# Designing a nanobody against a DUF2218 protein

Our target is a DUF2218 domain-containing protein from Glycomyces.

Target sequence: MIETTAIRDDQGALLVSTAEVATPRSANYADLLAELLGRKVPVEPLPGGYRLDFGIGEGLLNFGPESLSLMVIAYDGAALCNLRDALAVHLERLGHRDGLRVVWR

Starting nanobody, numbered sequentially along the chain: QVQLVESGGGLVQAGGSLRLSCVVSGSISGILELGWYRQAPGKQRELVAAITAFGNTYYVDSVKGRFTISKDNAKKTVYLQMNSLKPEDTADYFCNLRRSGGGLQTVWGQGTQVTVSS

Modelled complex:
Amino acid sequence: MIETTAIRDDQGALLVSTAEVATPRSANYADLLAELLGRKVPVEPLPGGYRLDFGIGEGLLNFGPESLSLMVIAYDGAALCNLRDALAVHLERLGHRDGLRVVWR
Amino acid sequence: QVQLVESGGGLVQAGGSLRLSCVVSGSISGILELGWYRQAPGKQRELVAAITAFGNTYYVDSVKGRFTISKDNAKKTVYLQMNSLKPEDTADYFCNLRRSGGGLQTVWGQGTQVTVSS
Repeated sequence: MIETTAIRDDQGALLVSTAEVATPRSANYADLLAELLGRKVPVEPLPGGYRLDFGIGEGLLNFGPESLSLMVIAYDGAALCNLRDALAVHLERLGHRDGLRVVWR
Repeated sequence: QVQLVESGGGLVQAGGSLRLSCVVSGSISGILELGWYRQAPGKQRELVAAITAFGNTYYVDSVKGRFTISKDNAKKTVYLQMNSLKPEDTADYFCNLRRSGGGLQTVWGQGTQVTVSS
């Protein structure tokens, strides 16, 4: 039902990449990242996180007690890579003092 | 197209338990989140519990420790186990699904009534 692998829809195959970033401040970082990116793209609040509409793809921020989970969804590999880089760069800057490191799957 | 069908509501005495079920039919691709919301007469619909694609769960404060959301992917079903029920839990309970893929979609079930008598 809920999957972390490739998602298919009516428009063809979706590409999905995920990362989990260990931090007890996951909600704080989700809020900061959503605020920062929300200056450029639509952001929808969800229970436990945010959805970001990049146009060429989507982002999902989901905070748990010990980690911030990231998901990027796109229709092509170039879009996927661009969205991964955008999320990782901003999050790692926000979390520099905590040593946050994003590793995508 | 996706449909949600709730079941398991009913009349129960305070302190009792109920288990709500929500069966997802149709395409399940792109599901980001499943949840339960409730609406008492004269009130706005409020979140009760949600479970995300990552397995994280969220609860409104008034139900923490009493309610548990879970899912069974093989059965395409999400559950709400409701223990230690109180009269203020009386409401219509609605299953909710949020999905991606061709734009964000929100799907609601028709609801199942829970009535808790004192």

Every structure and binding change we discuss is computed from modelled interfaces, and none is measured.

## CDR1 and the surrounding loops

Given S29F+G30L, the variant is expected to far surpass the starting design in binding. The binder's Ser29 gives up a hydrogen bond to the backbone of target Arg8, and Phe29 rests against target Asp9 and Asp10. Gly30 only grazes target Ile7, whereas Leu30 nestles among Ile7, Leu14 and Ile73. Covering this greasy patch plausibly helps, and the pair becomes the running best.

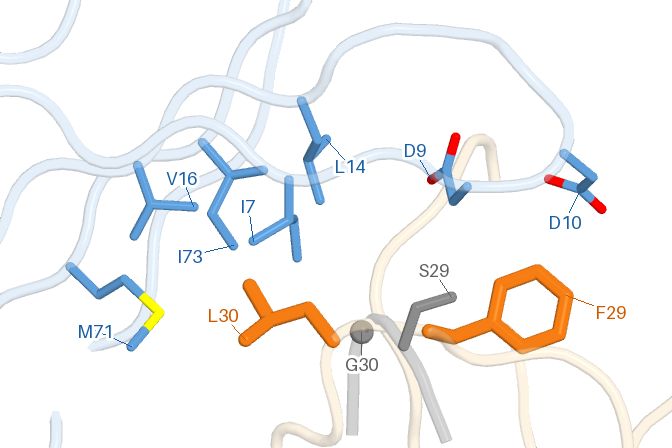
S29F+G30L beside target Ile7, Asp9, Asp10, Leu14 and Ile73, with old side chains gray, new ones orange and target residues blue. Each close-up shows one of several predicted models, with close polar atoms joined by dashes; some don't hold up in repeat predictions, and the text doesn't count them.

The Y58N+G101L mutation is predicted to compromise affinity severely. In the running best, Tyr58 lies against target Pro47, Gly48 and Phe63 and hydrogen-bonds to Asn62 and the Phe63 backbone, while Gly101's backbone bonds to target Arg51 and Glu58. The mutant has no reliable pose, perhaps through losing the ring or crowding the glycine's place.

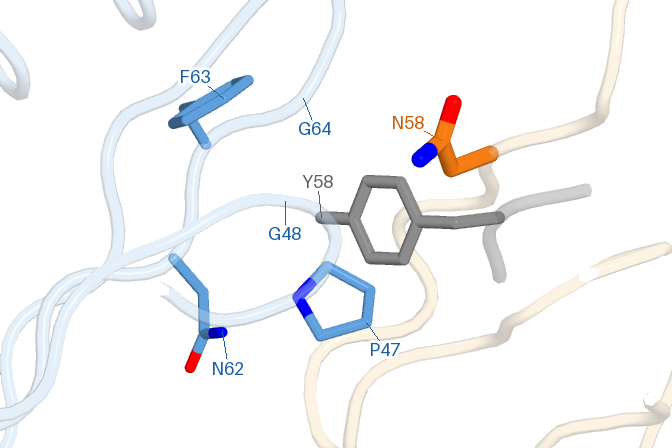
Y58N near target Pro47, Gly48, Asn62 and Phe63.

The modelled interface after N56V+Y58I is plausibly far less stable. The binder's Asn56 and Tyr58 both hydrogen-bond to target Asn62, which their replacements' side chains cannot do. The nanobody shifts, bringing Val56 against target Leu36, Arg93 and Leu94, and Ile58 against His96. These new contacts apparently make a poor exchange.

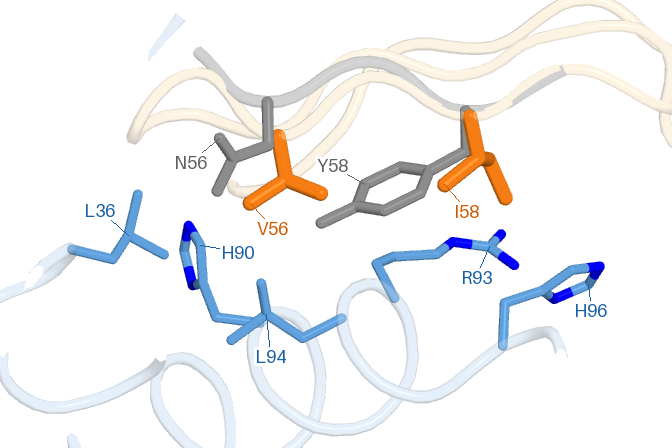
N56V+Y58I near target Leu36, Arg93, Leu94 and His96, with the old binder overlaid on the new pose.

The L32Y+R98I variant's affinity is estimated to be far lower than that of the running best. The binder's Leu32 touches target Leu60, and Arg98 lies against target Leu46 while forming a salt bridge with Glu44. Isoleucine cannot pair with that charge, and tyrosine may be too bulky. No dependable pose emerges to tell us more.

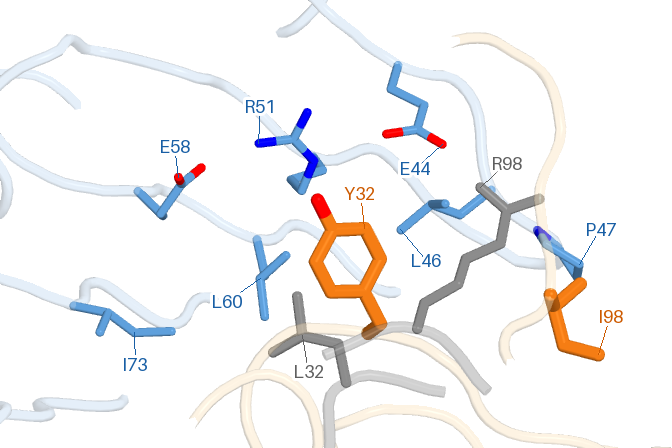
L32Y+R98I near target Glu44, Leu46 and Leu60.

Bottom line on L30H+T52L: much poorer predicted binding. The binder's more polar His30 keeps target Ile7 but loses Leu14 and Ile73. Leu52 lacks threonine's hydroxyl, which bonds to target Asn62, and meets Leu46 and Pro47 instead. The whole pose moves, so either substitution could be responsible.

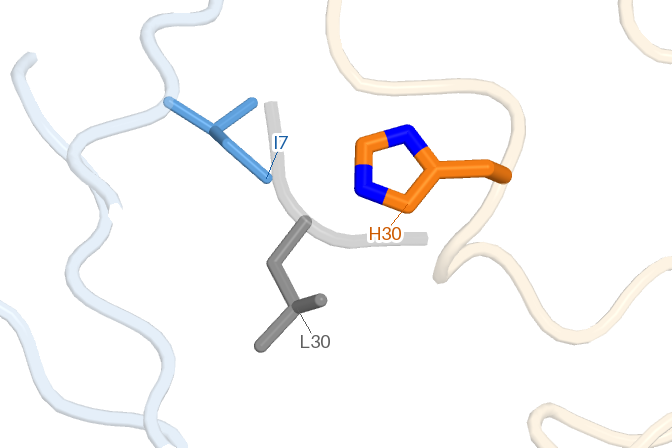
L30H beside target Ile7, with the old binder overlaid on the new pose.

With Y58D+S100I, the binder's modelled hold loosens greatly. Ser100 only brushes target Leu14, Glu58 and Ile73, so there is little to lose there. Aspartate at binder position 58, however, replaces a well-seated ring with a small charged group. That is my suspect, although the mutant yields no credible pose.

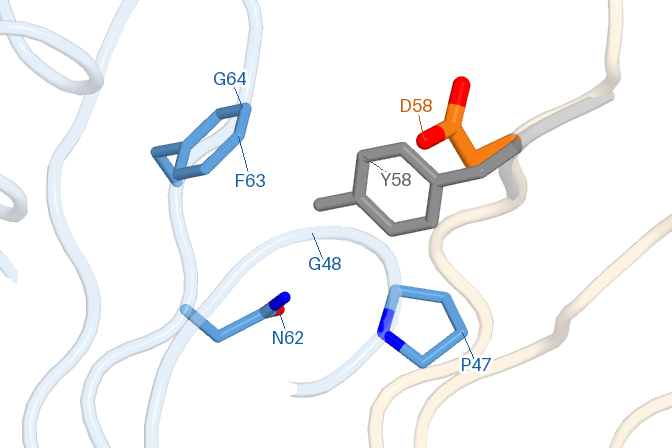
Y58D, placed on the earlier pose, near target Pro47, Gly48, Asn62 and Phe63.

Given F29L+L30G, the variant is expected to fall far short of the running best in binding. It removes the binder's ring beside target Asp9 and Asp10, along with the leucine covering Ile7, Leu14 and Ile73. Its placement becomes uncertain, consistent with the value of the first pair of substitutions.

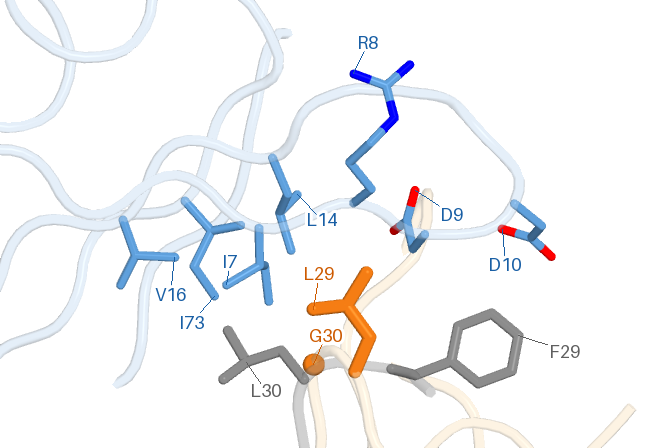
F29L+L30G, placed on the earlier pose, near target Ile7, Asp9, Asp10, Leu14 and Ile73.

## The aromatic positions of CDR2 and CDR3

The Y58F+L104F mutation is predicted to boost affinity. The binder's Phe58 gives up tyrosine's hydrogen bonds but stays against target Gly48 and Phe63. Where Leu104 touches target Glu44, Phe104 spreads across Pro42, Val43, Glu44, Arg51, Leu52 and Asp53. Binder Thr52 and Asn56 also stop bonding to target Asn62, so broader packing seems to outweigh the lost polar contacts. We carry both substitutions forward.

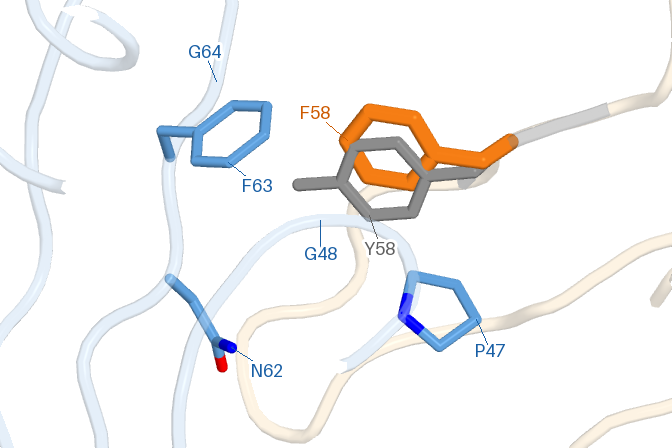
Y58F near target Pro47, Gly48, Asn62 and Phe63.

The predicted interface after F54M+G103W is plausibly much less stable. The binder's Phe54 sits on target Thr18, Asn62, Ser69 and Met71, and Gly103's backbone bonds to target Arg51. Flexible methionine may replace a flat ring poorly, and tryptophan may strain the loop. Without a trustworthy pose, both ideas remain open.

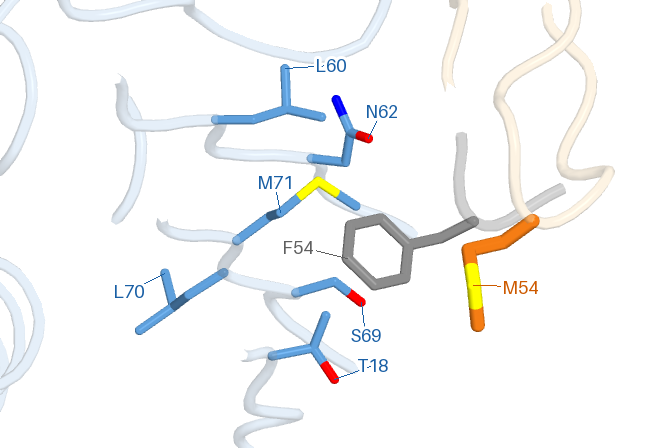
F54M, placed on the earlier pose, near target Thr18, Asn62, Ser69 and Met71.

The A50S+F54W variant's affinity is estimated to be far below that of the running best. Serine puts a hydroxyl where the binder's Ala50 meets nonpolar target Pro47, and tryptophan may be too large for Phe54's seat. The mutant finds no convincing orientation.

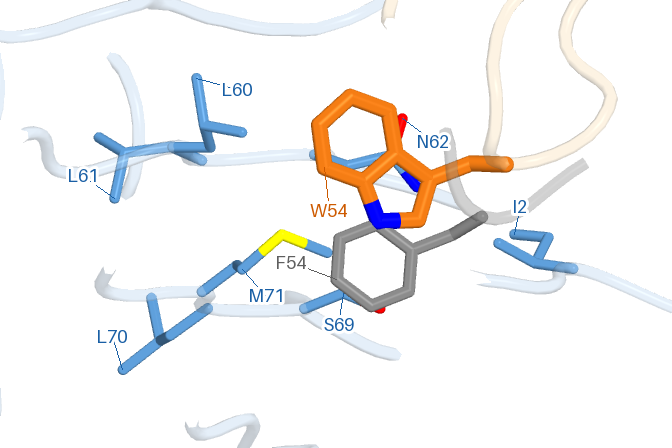
F54W near target Leu60, Asn62, Ser69 and Met71.

Bottom line on F54W+F58W: much weaker predicted binding. Both binder rings grow, one facing target Met71 and the other Gly48 and Phe63, and the pose is again unresolved. Aromatic character alone seems insufficient, though neither tryptophan is tested by itself.

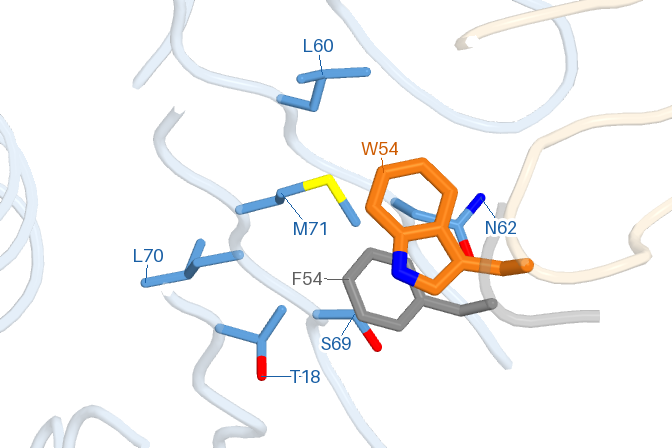
F54W near target Thr18, Asn62, Ser69 and Met71.

With S100F+G102R, the binder's predicted hold tightens. Ser100's glancing contacts give way to Phe100 seated against target Leu14, Glu58, Ile73 and Tyr75. Gly102 has no lasting partner, whereas Arg102 lies against target Asp9 and makes a backbone hydrogen bond with it. A ring suits the largely hydrophobic patch, and a positive charge may suit the acidic loop. Although binder Arg99 loses its salt bridge to target Asp10, this becomes the running best.

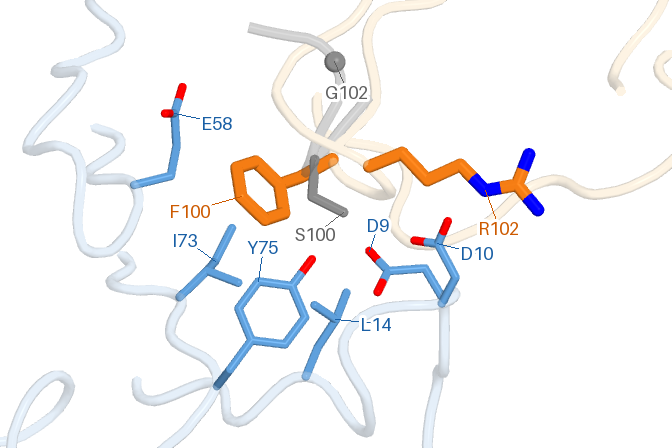
S100F+G102R near target Asp9, Leu14, Glu58, Ile73 and Tyr75.

Given L32Y+F104I, the variant is expected to bind far more weakly than the running best. It enlarges the binder residue facing target Leu60 and removes the ring now lying on target Arg51 and Glu58. As in the earlier Tyr32 mutant, no reliable pose appears, which suggests limited room there without clearing Ile104.

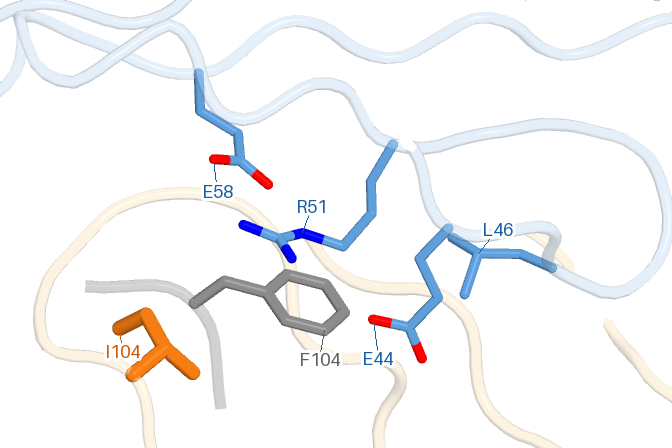
F104I, placed on the earlier pose, near target Glu44, Leu46, Arg51 and Glu58.

## Around target Leu60 and Asn62

The L32I+F100Y mutation is predicted to leave affinity about the same. The binder's Ile32 still meets target Leu60, and Tyr100 keeps the phenylalanine's partners, although binder Ala53 loses its backbone bond to target Asn62. These conservative substitutions seem tolerated together, but we do not carry them forward.

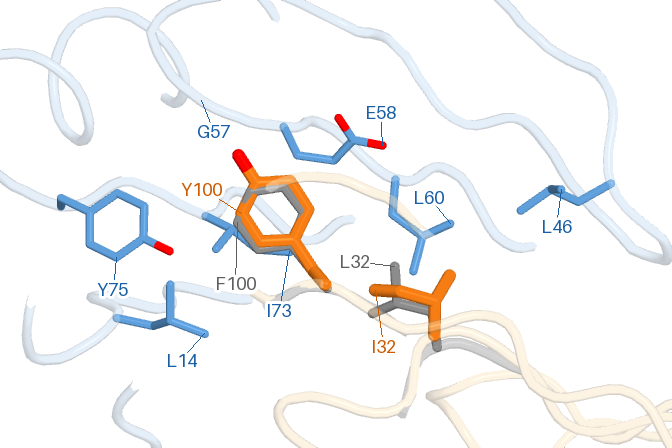
L32I+F100Y near target Leu14, Glu58, Leu60, Ile73 and Tyr75.

The modelled interface after T52H+N56T is plausibly less stable. The binder's His52 touches target Asn62 as threonine does, and Thr56 bonds to Asn62, where Asn56 only skims Phe63, Gly64 and Pro65. But binder Ala53 loses its bond, and Phe58 trades target Phe63 for Pro47. The added hydrogen bond apparently fails to offset that rearrangement.

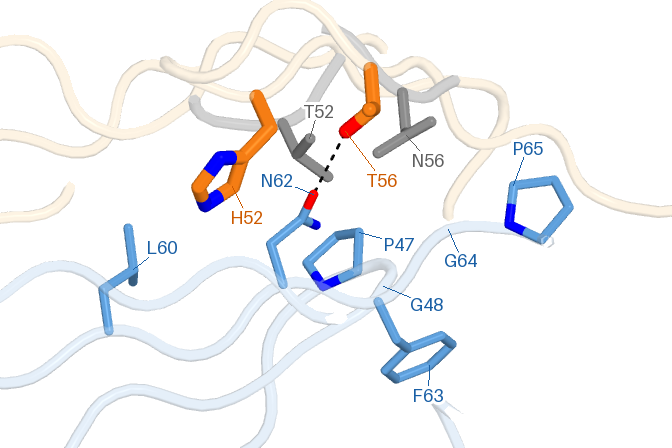
T52H+N56T near target Pro47, Asn62, Phe63, Gly64 and Pro65.

The R98I+F104I variant's affinity is estimated to be much lower than that of the running best. The binder's Ile104 still reaches target Arg51 and Glu58, but Ile98 loses the Glu44 salt bridge and scarcely reaches Leu46. Binder Arg102 also leaves target Asp9 for Gln11. The missing charge pair is a likely contributor, though the lost ring may matter too.

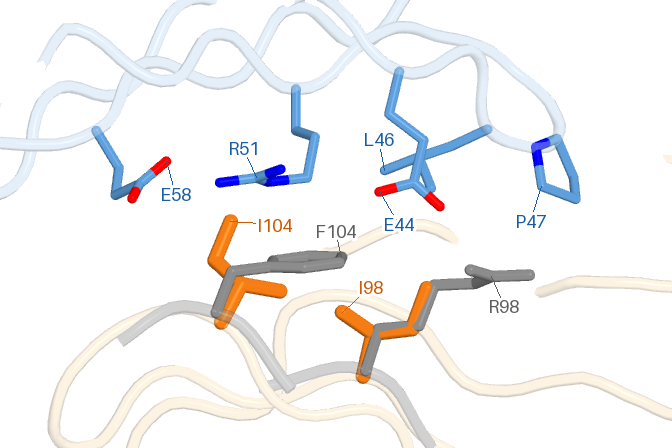
R98I+F104I near target Glu44, Leu46, Arg51 and Glu58.

Bottom line on L30N+L32I: far poorer computed binding. The binder's Asn30 keeps target Ile7 but loses Ile73, while Phe29 and Phe100 lose target Asp9 and Leu14, respectively. Ile32 stays on target Leu60 and seemed tolerated earlier, so suspicion falls on placing a polar amide against a hydrophobic patch.

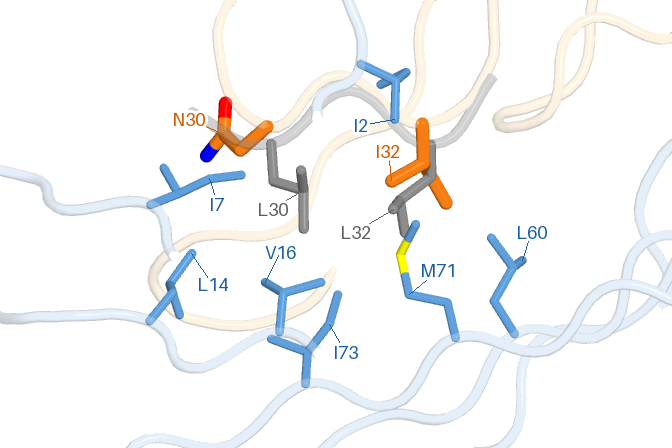
L30N+L32I near target Ile7, Leu14, Leu60 and Ile73.

With T52S+F54L, the binder's predicted hold loosens sharply. Ser52 gains a hydrogen bond to target Asn62, and Leu54 keeps Thr18, Ser69, Leu70 and Met71 but loses Asn62. Binder Leu32 leaves target Leu60, and Ala53 and Arg102 lose backbone bonds. Phenylalanine's shape may help seat the neighboring loops, though the serine could share the blame.

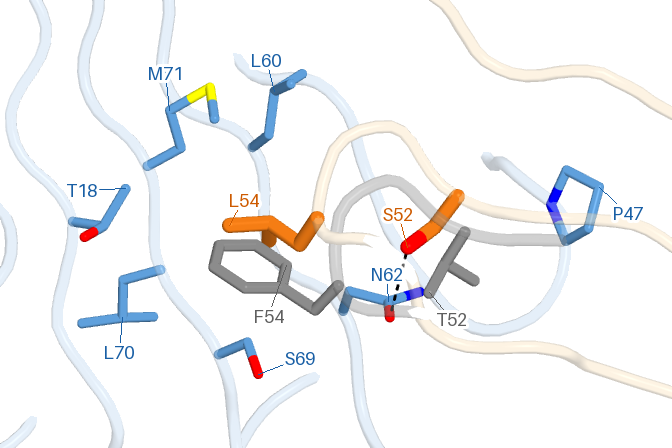
T52S+F54L near target Thr18, Asn62, Ser69, Leu70 and Met71.

## The whole interface

The best design overall carries S29F+G30L+Y58F+S100F+G102R+L104F. It has a confidently modelled interface and is predicted to bind far better than the starting nanobody.

Final sequence: QVQLVESGGGLVQAGGSLRLSCVVSGSIFLILELGWYRQAPGKQRELVAAITAFGNTFYVDSVKGRFTISKDNAKKTVYLQMNSLKPEDTADYFCNLRRFGRGFQTVWGQGTQVTVSS

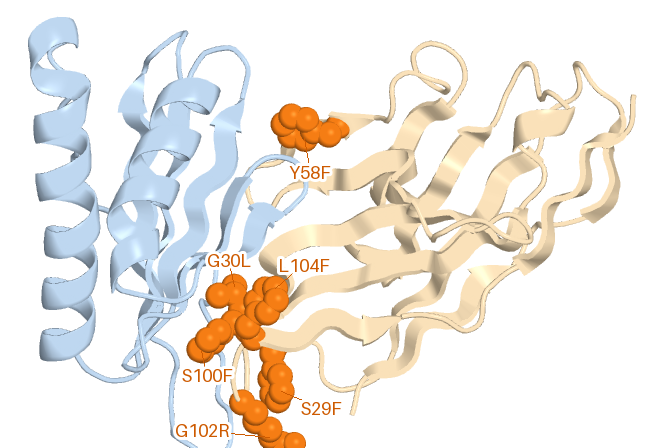
The final complex, with the target pale blue, the binder pale orange and the substituted side chains as orange spheres.

So what does this target want? Because substitutions came in pairs, preferences at single positions are inferences. The predictions favor hydrophobic cover for target Ile7, Leu14 and Ile73, supplied by binder Leu30 and a ring at 100, where phenylalanine or tyrosine seems to serve. They favor binder phenylalanines at 29 beside target Ile7 and Asp9, at 54 over Thr18 and Met71, at 58 against Gly48 and Phe63, and at 104 across Arg51 and Glu58. Binder position 32 suits leucine or isoleucine against target Leu60, and arginines at 98 and 102 face target Glu44 and Asp9.

The predictions argue against polar residues or glycine at binder position 30, tyrosine at 32, replacing Phe54, nonaromatic residues or tryptophan at 58, and isoleucine at 98 or 104. They also discourage chasing hydrogen bonds to target Asn62 at the expense of the surrounding fit.